Biochemist: The target is a RelE/ParE family toxin from a type II toxin-antitoxin system of Flavobacteriaceae: MLTIKNYELTNEADADLDAIFDYTEKKHNQDQAILYLSNIEDLFFKLCKQPNLGRLRNDIKENLYSFPIQKHLVFYTIDINKLIIIRVLHGSRDMPKHLKPK

The starting nanobody is: EVQLVESGGGVVQPGGSLRLSCAASGFDSSDYTSYWYRQAAGIERELIASITAGGRARYVDSVKGRFTISRDNSENTMYLQMNSLRAEDTGLYYCTAKDPGDVPDGPSEDDFYWGQGTLVTVSS

This is the structural model for those sequences.
Amino acid sequence: MLTIKNYELTNEADADLDAIFDYTEKKHNQDQAILYLSNIEDLFFKLCKQPNLGRLRNDIKENLYSFPIQKHLVFYTIDINKLIIIRVLHGSRDMPKHLKPK
Amino acid sequence: EVQLVESGGGVVQPGGSLRLSCAASGFDSSDYTSYWYRQAAGIERELIASITAGGRARYVDSVKGRFTISRDNSENTMYLQMNSLRAEDTGLYYCTAKDPGDVPDGPSEDDFYWGQGTLVTVSS
């Protein structure tokens, strides 16, 4: 079993994080936005250490995993030596419409 | 036992610099986001900087460009370099780390380990 040392964000996942930061900052404040993003980023690191913590979501896309955090779901795939963060979506969004084949 | 010990505070003139240290023991701080907070008299503690497990630093606007958070994982120690200090930076500075346990549960001060604080006084 390969040990994953690091993760990568797709452009879409990076944009998702930016949107979450902006929304949280506007709804609450900058302190809460920093804390919220820090928790999500710590989860990415934890998933590098234990990539199988997520639920396999072959119902959406082959070899896709999901893991909940607060009001969001983190969608990711496991590559040979890295974890790839595909999307970070609010749990109320329509999952199939927001996740397209690469 | 988890401990966080701040040091490096003191009295400095406006425009001066200080470097705060946060020595961690009882856990590997490289696995967690670490934070600096400060508290001025009569005000609630405010977050000023964070550094994630992956090394990404974030700052509130009031300190951005003046303060730098960093980490030395070999020494299990986090730092806050404070430059261009102003009178409004006076306060008690705390380092914290969040223990995520099994699964992250979102922001809450109740989930944080706290140090005792180190006092920074900026006076002319």

How does it sit?

Structural biologist: All structures and outcomes here are computed predictions, not measurements. Numbering is sequential along each chain, with no antibody scheme. The nanobody covers a mostly helical surface. Its Y35 and L47 rest around target L35, R56 and R58 form salt bridges with target E41, and T33 hydrogen-bonds to target D42. CDR3 reaches target N39, K46 and I69. This design is our first reference.

Biochemist: What does P107L do in CDR3?

Structural biologist: The mutant is inferior by the score. Proline lies against target L35, whereas with leucine the binder cannot be placed reliably. The ring may help shape the loop.

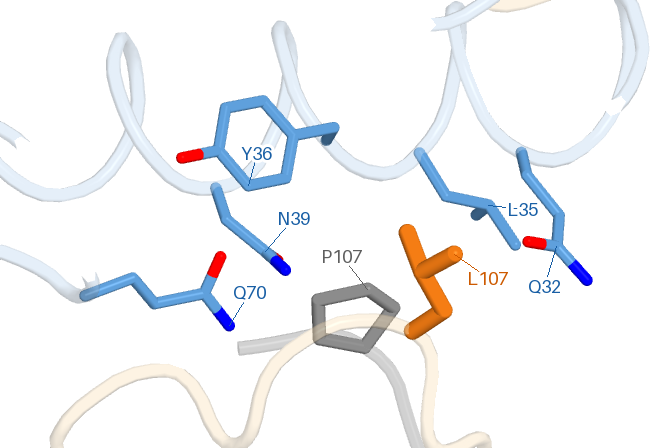
P107L near target L35, Y36 and N39, with the old side chain gray, the new one orange and target residues blue. Here and below, any dashes link polar atoms that lie close in one sampled model; the text counts only contacts that most of the models share.

Biochemist: And K98L+S108T, in the same loop?

Structural biologist: By the score it is inferior. Leucine cannot make the lysine's hydrogen bond to target N39, while binder S108 has no stable contact to lose. That suggests K98L is responsible, but the pose is uncertain and the changes come together.

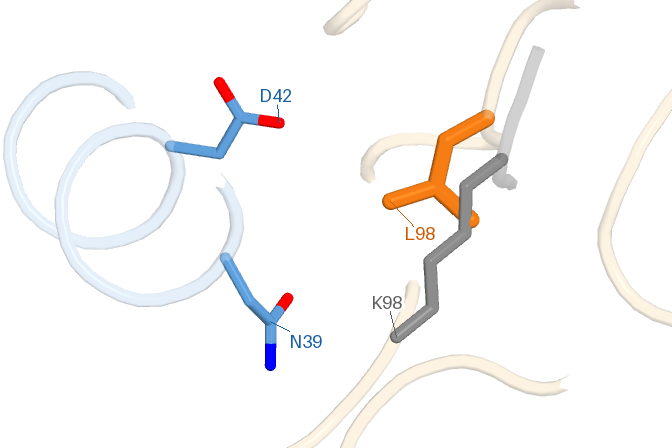
K98L beside target N39 and D42.

Biochemist: What about reversing a CDR3 charge with D102R?

Structural biologist: That is superior by the score and becomes the reference. The aspartate has a backbone hydrogen bond to target K46, and arginine finds no lasting partner, so the contacts don't explain the gain.

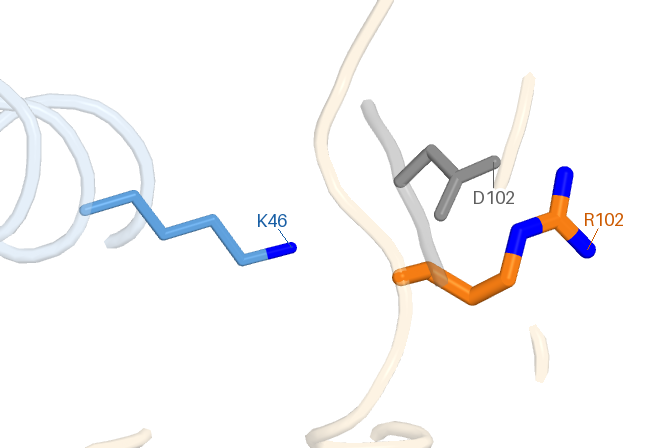
D102R beside target K46.

Biochemist: How does Y35D fare in CDR1?

Structural biologist: It is far inferior by the score. Tyrosine covers target L35 and S38, and with aspartate no clear pose emerges. A short, charged group is probably a poor cover for leucine.

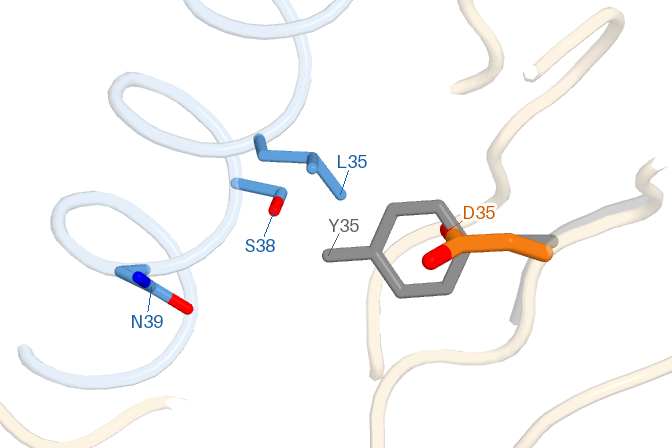
Y35D with target L35, S38 and N39.

Biochemist: And R58E in CDR2?

Structural biologist: Far inferior by the score as well. Arginine lies along target I34 and L37 and pairs with E41. The mutant's placement is unresolved, but glutamate would plausibly lose packing and repel that acid.

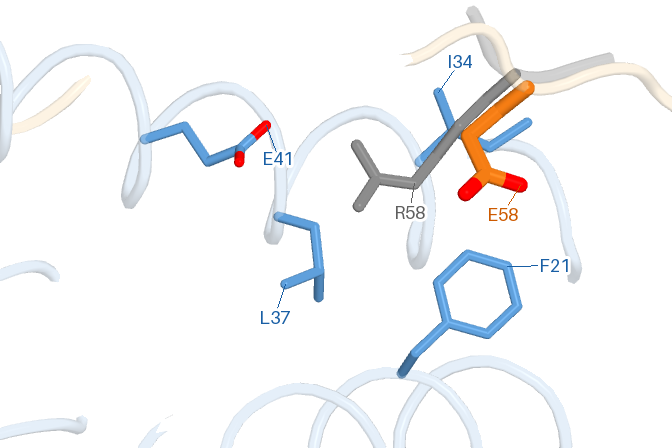
R58E with target F21, I34, L37 and E41.

Biochemist: What comes of T33K+F112Y?

Structural biologist: The score makes it far inferior. In CDR1, threonine sits against target S38 and hydrogen-bonds to D42, while CDR3's F112 only grazes target L35. Lysine may be too long despite its complementary charge, though there is no dependable pose and neither change is isolated.

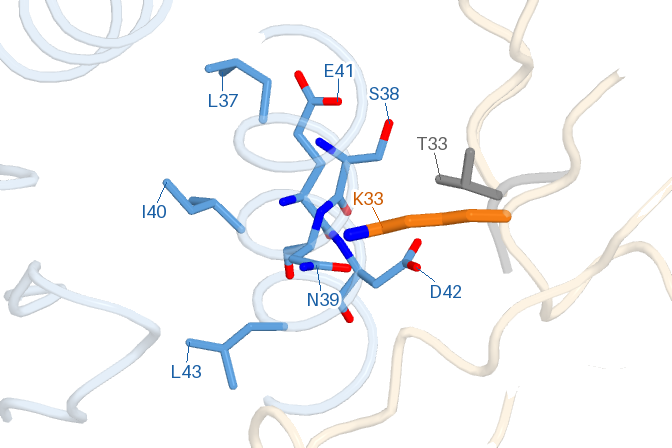
T33K laid onto the earlier design's pose, near target S38, E41 and D42.

Biochemist: How about R58I+Y59S?

Structural biologist: This pair is far inferior by the score. Isoleucine lacks arginine's reach and its charge toward target E41, and serine replaces a ring that brushes target Q30 and I34. With the binder's position in doubt, either could matter.

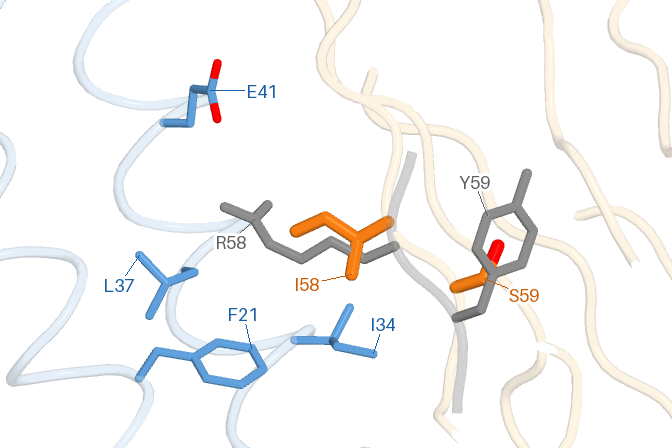
R58I+Y59S with target F21, I34, L37 and E41.

Biochemist: What happens with G101L+G106P in CDR3?

Structural biologist: It is far superior by the score, and is the new reference. Glycine 101 has no steady partner, whereas leucine packs against target F45 and K46. Proline 106 gives up a faint touch on target Q70. The pose shifts: binder Y35 gains a hydrogen bond to target S38, and binder D31 loses its salt bridge to target K49. Added nonpolar contact and a stiffer loop may both contribute.

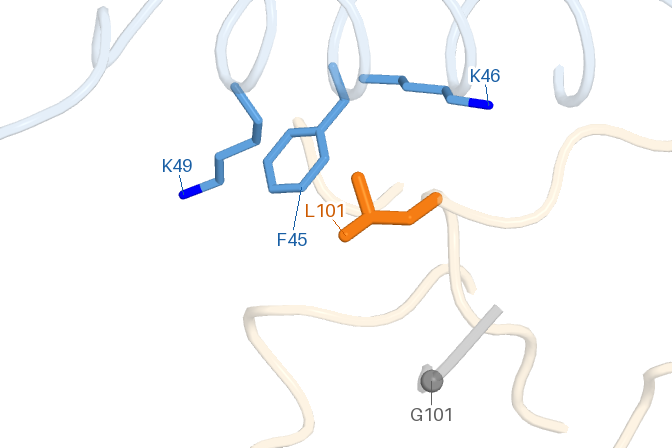
G101L near target F45, K46 and K49, with the old binder laid onto the new pose.

Biochemist: And S50N in CDR2?

Structural biologist: The score is essentially level, so the reference stays. Asparagine rests on target I34, which serine only skims, but the closer contact brings no evident benefit.

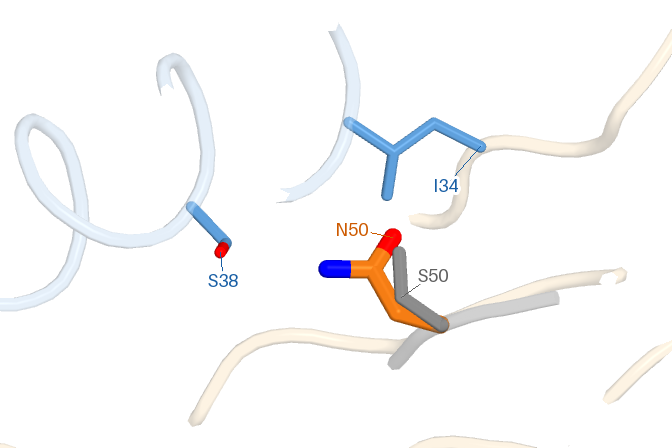
S50N beside target I34 and S38.

Biochemist: What does P107G do?

Structural biologist: It comes out inferior by the score. Proline now nestles against target L35, Y36 and N39. Glycine keeps none of that, and binder D105 also lets go of target Q70. Since leucine falls short too, the ring's particular shape probably matters.

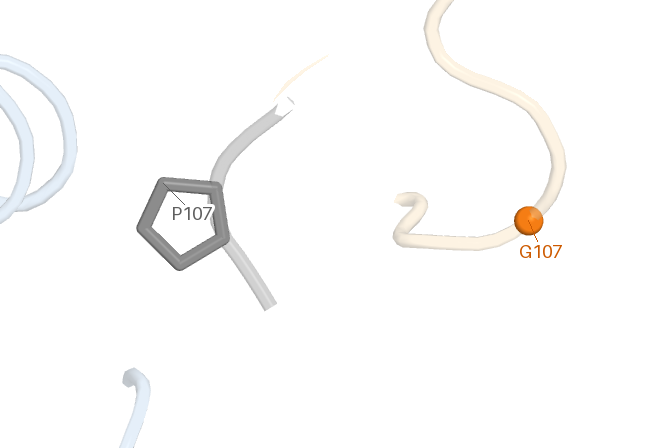
P107G, with the old binder laid onto the new pose.

Biochemist: And nearby, D105G?

Structural biologist: By the score, that is far inferior. Aspartate leans on target Q70 and hydrogen-bonds to its backbone. Glycine instead makes a backbone hydrogen bond to target N39, while binder P100 and L101 come off target F45. Extra flexibility may unsettle the loop.

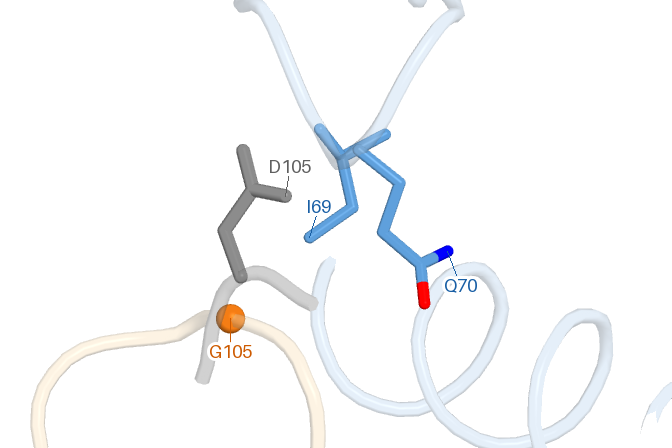
D105G beside target I69 and Q70.

Biochemist: How does R58F compare?

Structural biologist: It is about equal by the score, and arginine stays. Phenylalanine covers the same target F21, I34 and L37, and touches E41 without a salt bridge. In this reference, broad packing seems able to stand in for the charge.

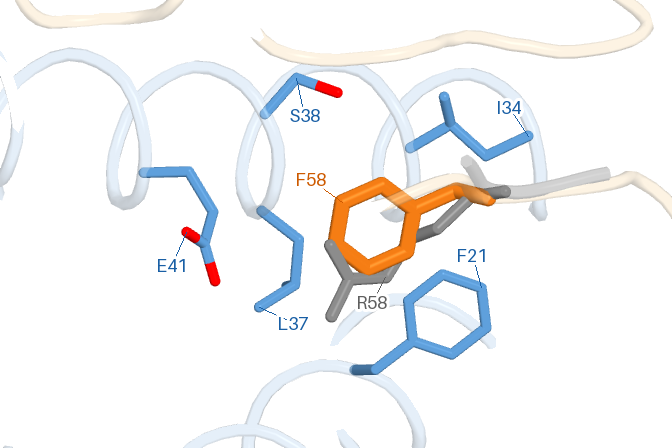
R58F with target F21, I34, L37 and E41.

Biochemist: What about P100K+D105S?

Structural biologist: The score hardly moves, so neither is kept. Lysine loses proline's packing on target D42 and F45, and serine only brushes target N39 and Q70. Binder D31 regains its salt bridge with target K49, which may help compensate.

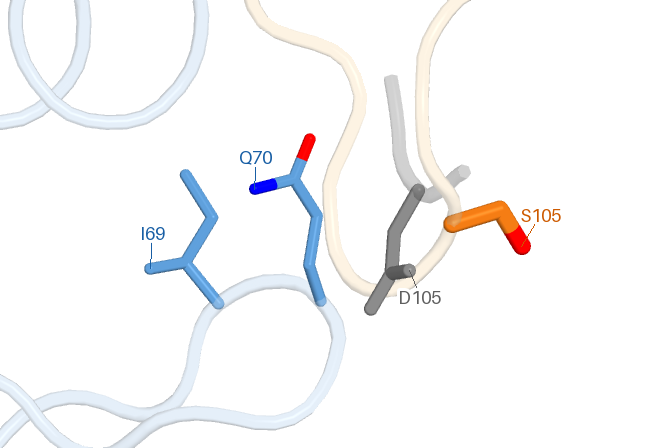
D105S beside target I69 and Q70.

Biochemist: And P100A alone?

Structural biologist: This mutant is superior by the score and takes over as the reference. Alanine touches target D42 and F45 just as proline does, so the contacts offer no explanation. Perhaps the backbone settles more easily.

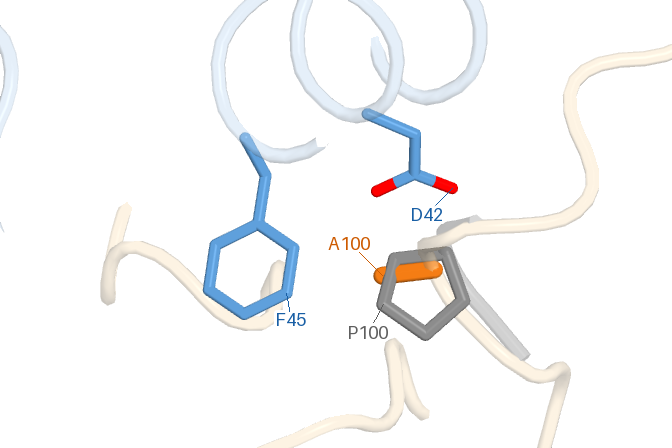
P100A beside target D42 and F45.

Biochemist: What does T52Y+A100R give?

Structural biologist: A design far inferior by the score. In CDR2, tyrosine trades threonine's contact with target S38 for a hydrogen bond and packing with target Y7. Arginine adds a salt bridge to target D42. But binder Y35 loses its hydrogen bond to target S38, and binder A53 leaves target F45. Either larger side chain might disturb the surrounding fit.

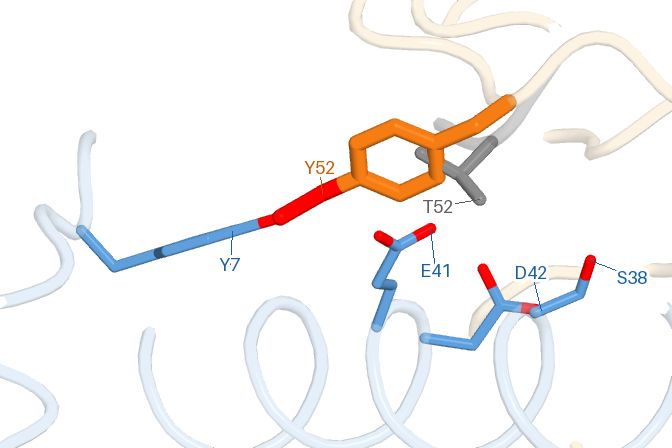
T52Y with target Y7, S38, E41 and D42.

Biochemist: How does T33Y fare?

Structural biologist: It ranks far inferior by the score. Threonine hydrogen-bonds to target D42, and with tyrosine the complex has no trustworthy arrangement. The ring probably lacks room against the helix.

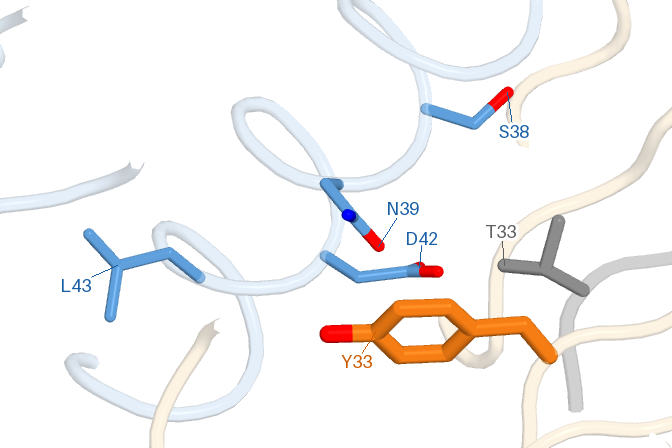
T33Y with target S38, N39, D42 and L43.

Biochemist: And P106H?

Structural biologist: Roughly unchanged by the score, so proline remains. It just grazes target Q70, and histidine has no consistent contact. Binder D105 loses its hydrogen bond and P107 some packing, at no apparent cost.

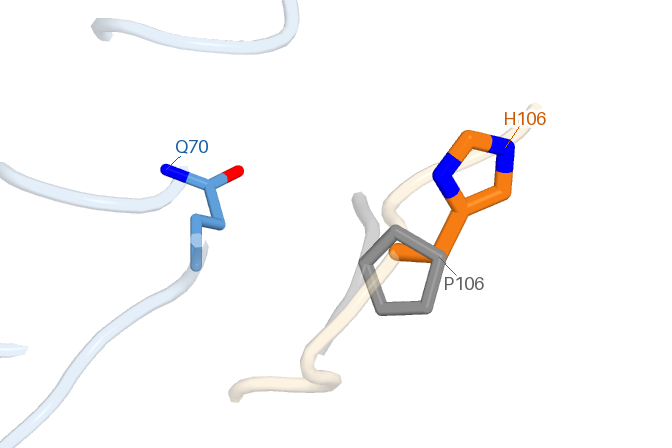
P106H beside target Q70.

Biochemist: What about T33H?

Structural biologist: That one is far inferior by the score. Threonine's hydrogen bond to target D42 gives way to an uncertain pose. Histidine can hydrogen-bond too, but like tyrosine and lysine it is larger, so size is the likely problem.

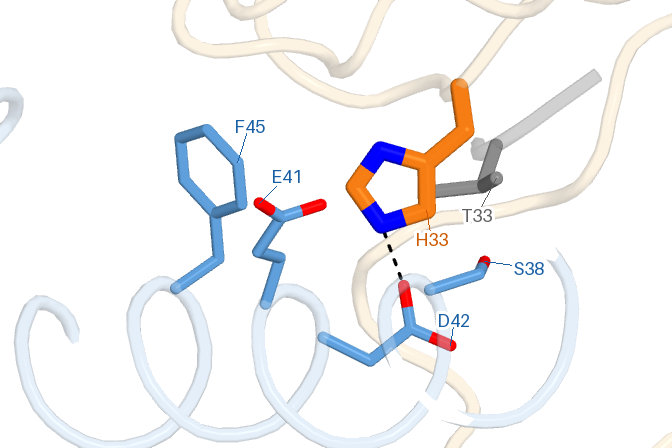
T33H with target S38, E41, D42 and F45.

Biochemist: Which design is best overall?

Structural biologist: The one carrying P100A+G101L+D102R+G106P, which is far superior to the start by the score and has a confidently predicted interface: EVQLVESGGGVVQPGGSLRLSCAASGFDSSDYTSYWYRQAAGIERELIASITAGGRARYVDSVKGRFTISRDNSENTMYLQMNSLRAEDTGLYYCTAKDALRVPDPPSEDDFYWGQGTLVTVSS

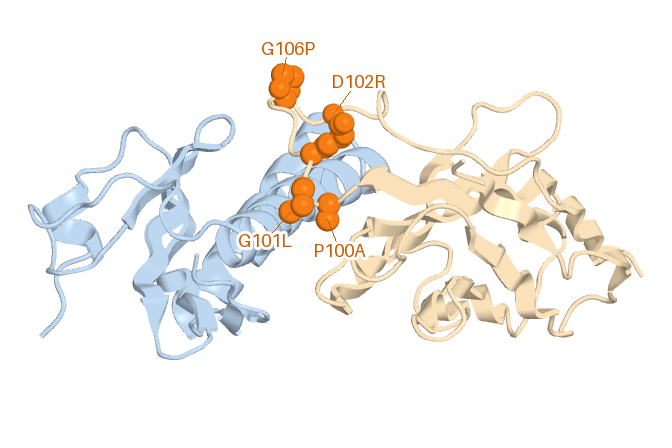
The whole final complex, with the target pale blue, the binder pale orange and side chains that differ from the start as orange spheres.

Biochemist: So what does this target want from a binder?

Structural biologist: The predictions favor a close fit along its helical face. That means a small hydrogen-bonding threonine at binder position 33 facing target D42, and tyrosine at 35 over target L35 and S38. Binder position 58 suits a side chain large enough to cover target I34 and L37, either arginine or phenylalanine.

In CDR3, they favor alanine at 100 and leucine at 101 against target F45, the leucine having been assessed only together with proline at 106. They also favor keeping K98 near target D42, D105 by target Q70 and P107 on target L35 and Y36. Arginine is preferred to aspartate at binder position 102, for no clear structural reason.

On the binder, they argue against bulk at 33, acids at 35 or 58, glycine at 105 or 107, and enlarging 52 and 100 together. An added salt bridge or hydrogen bond seems to be worth little if the neighboring fit suffers.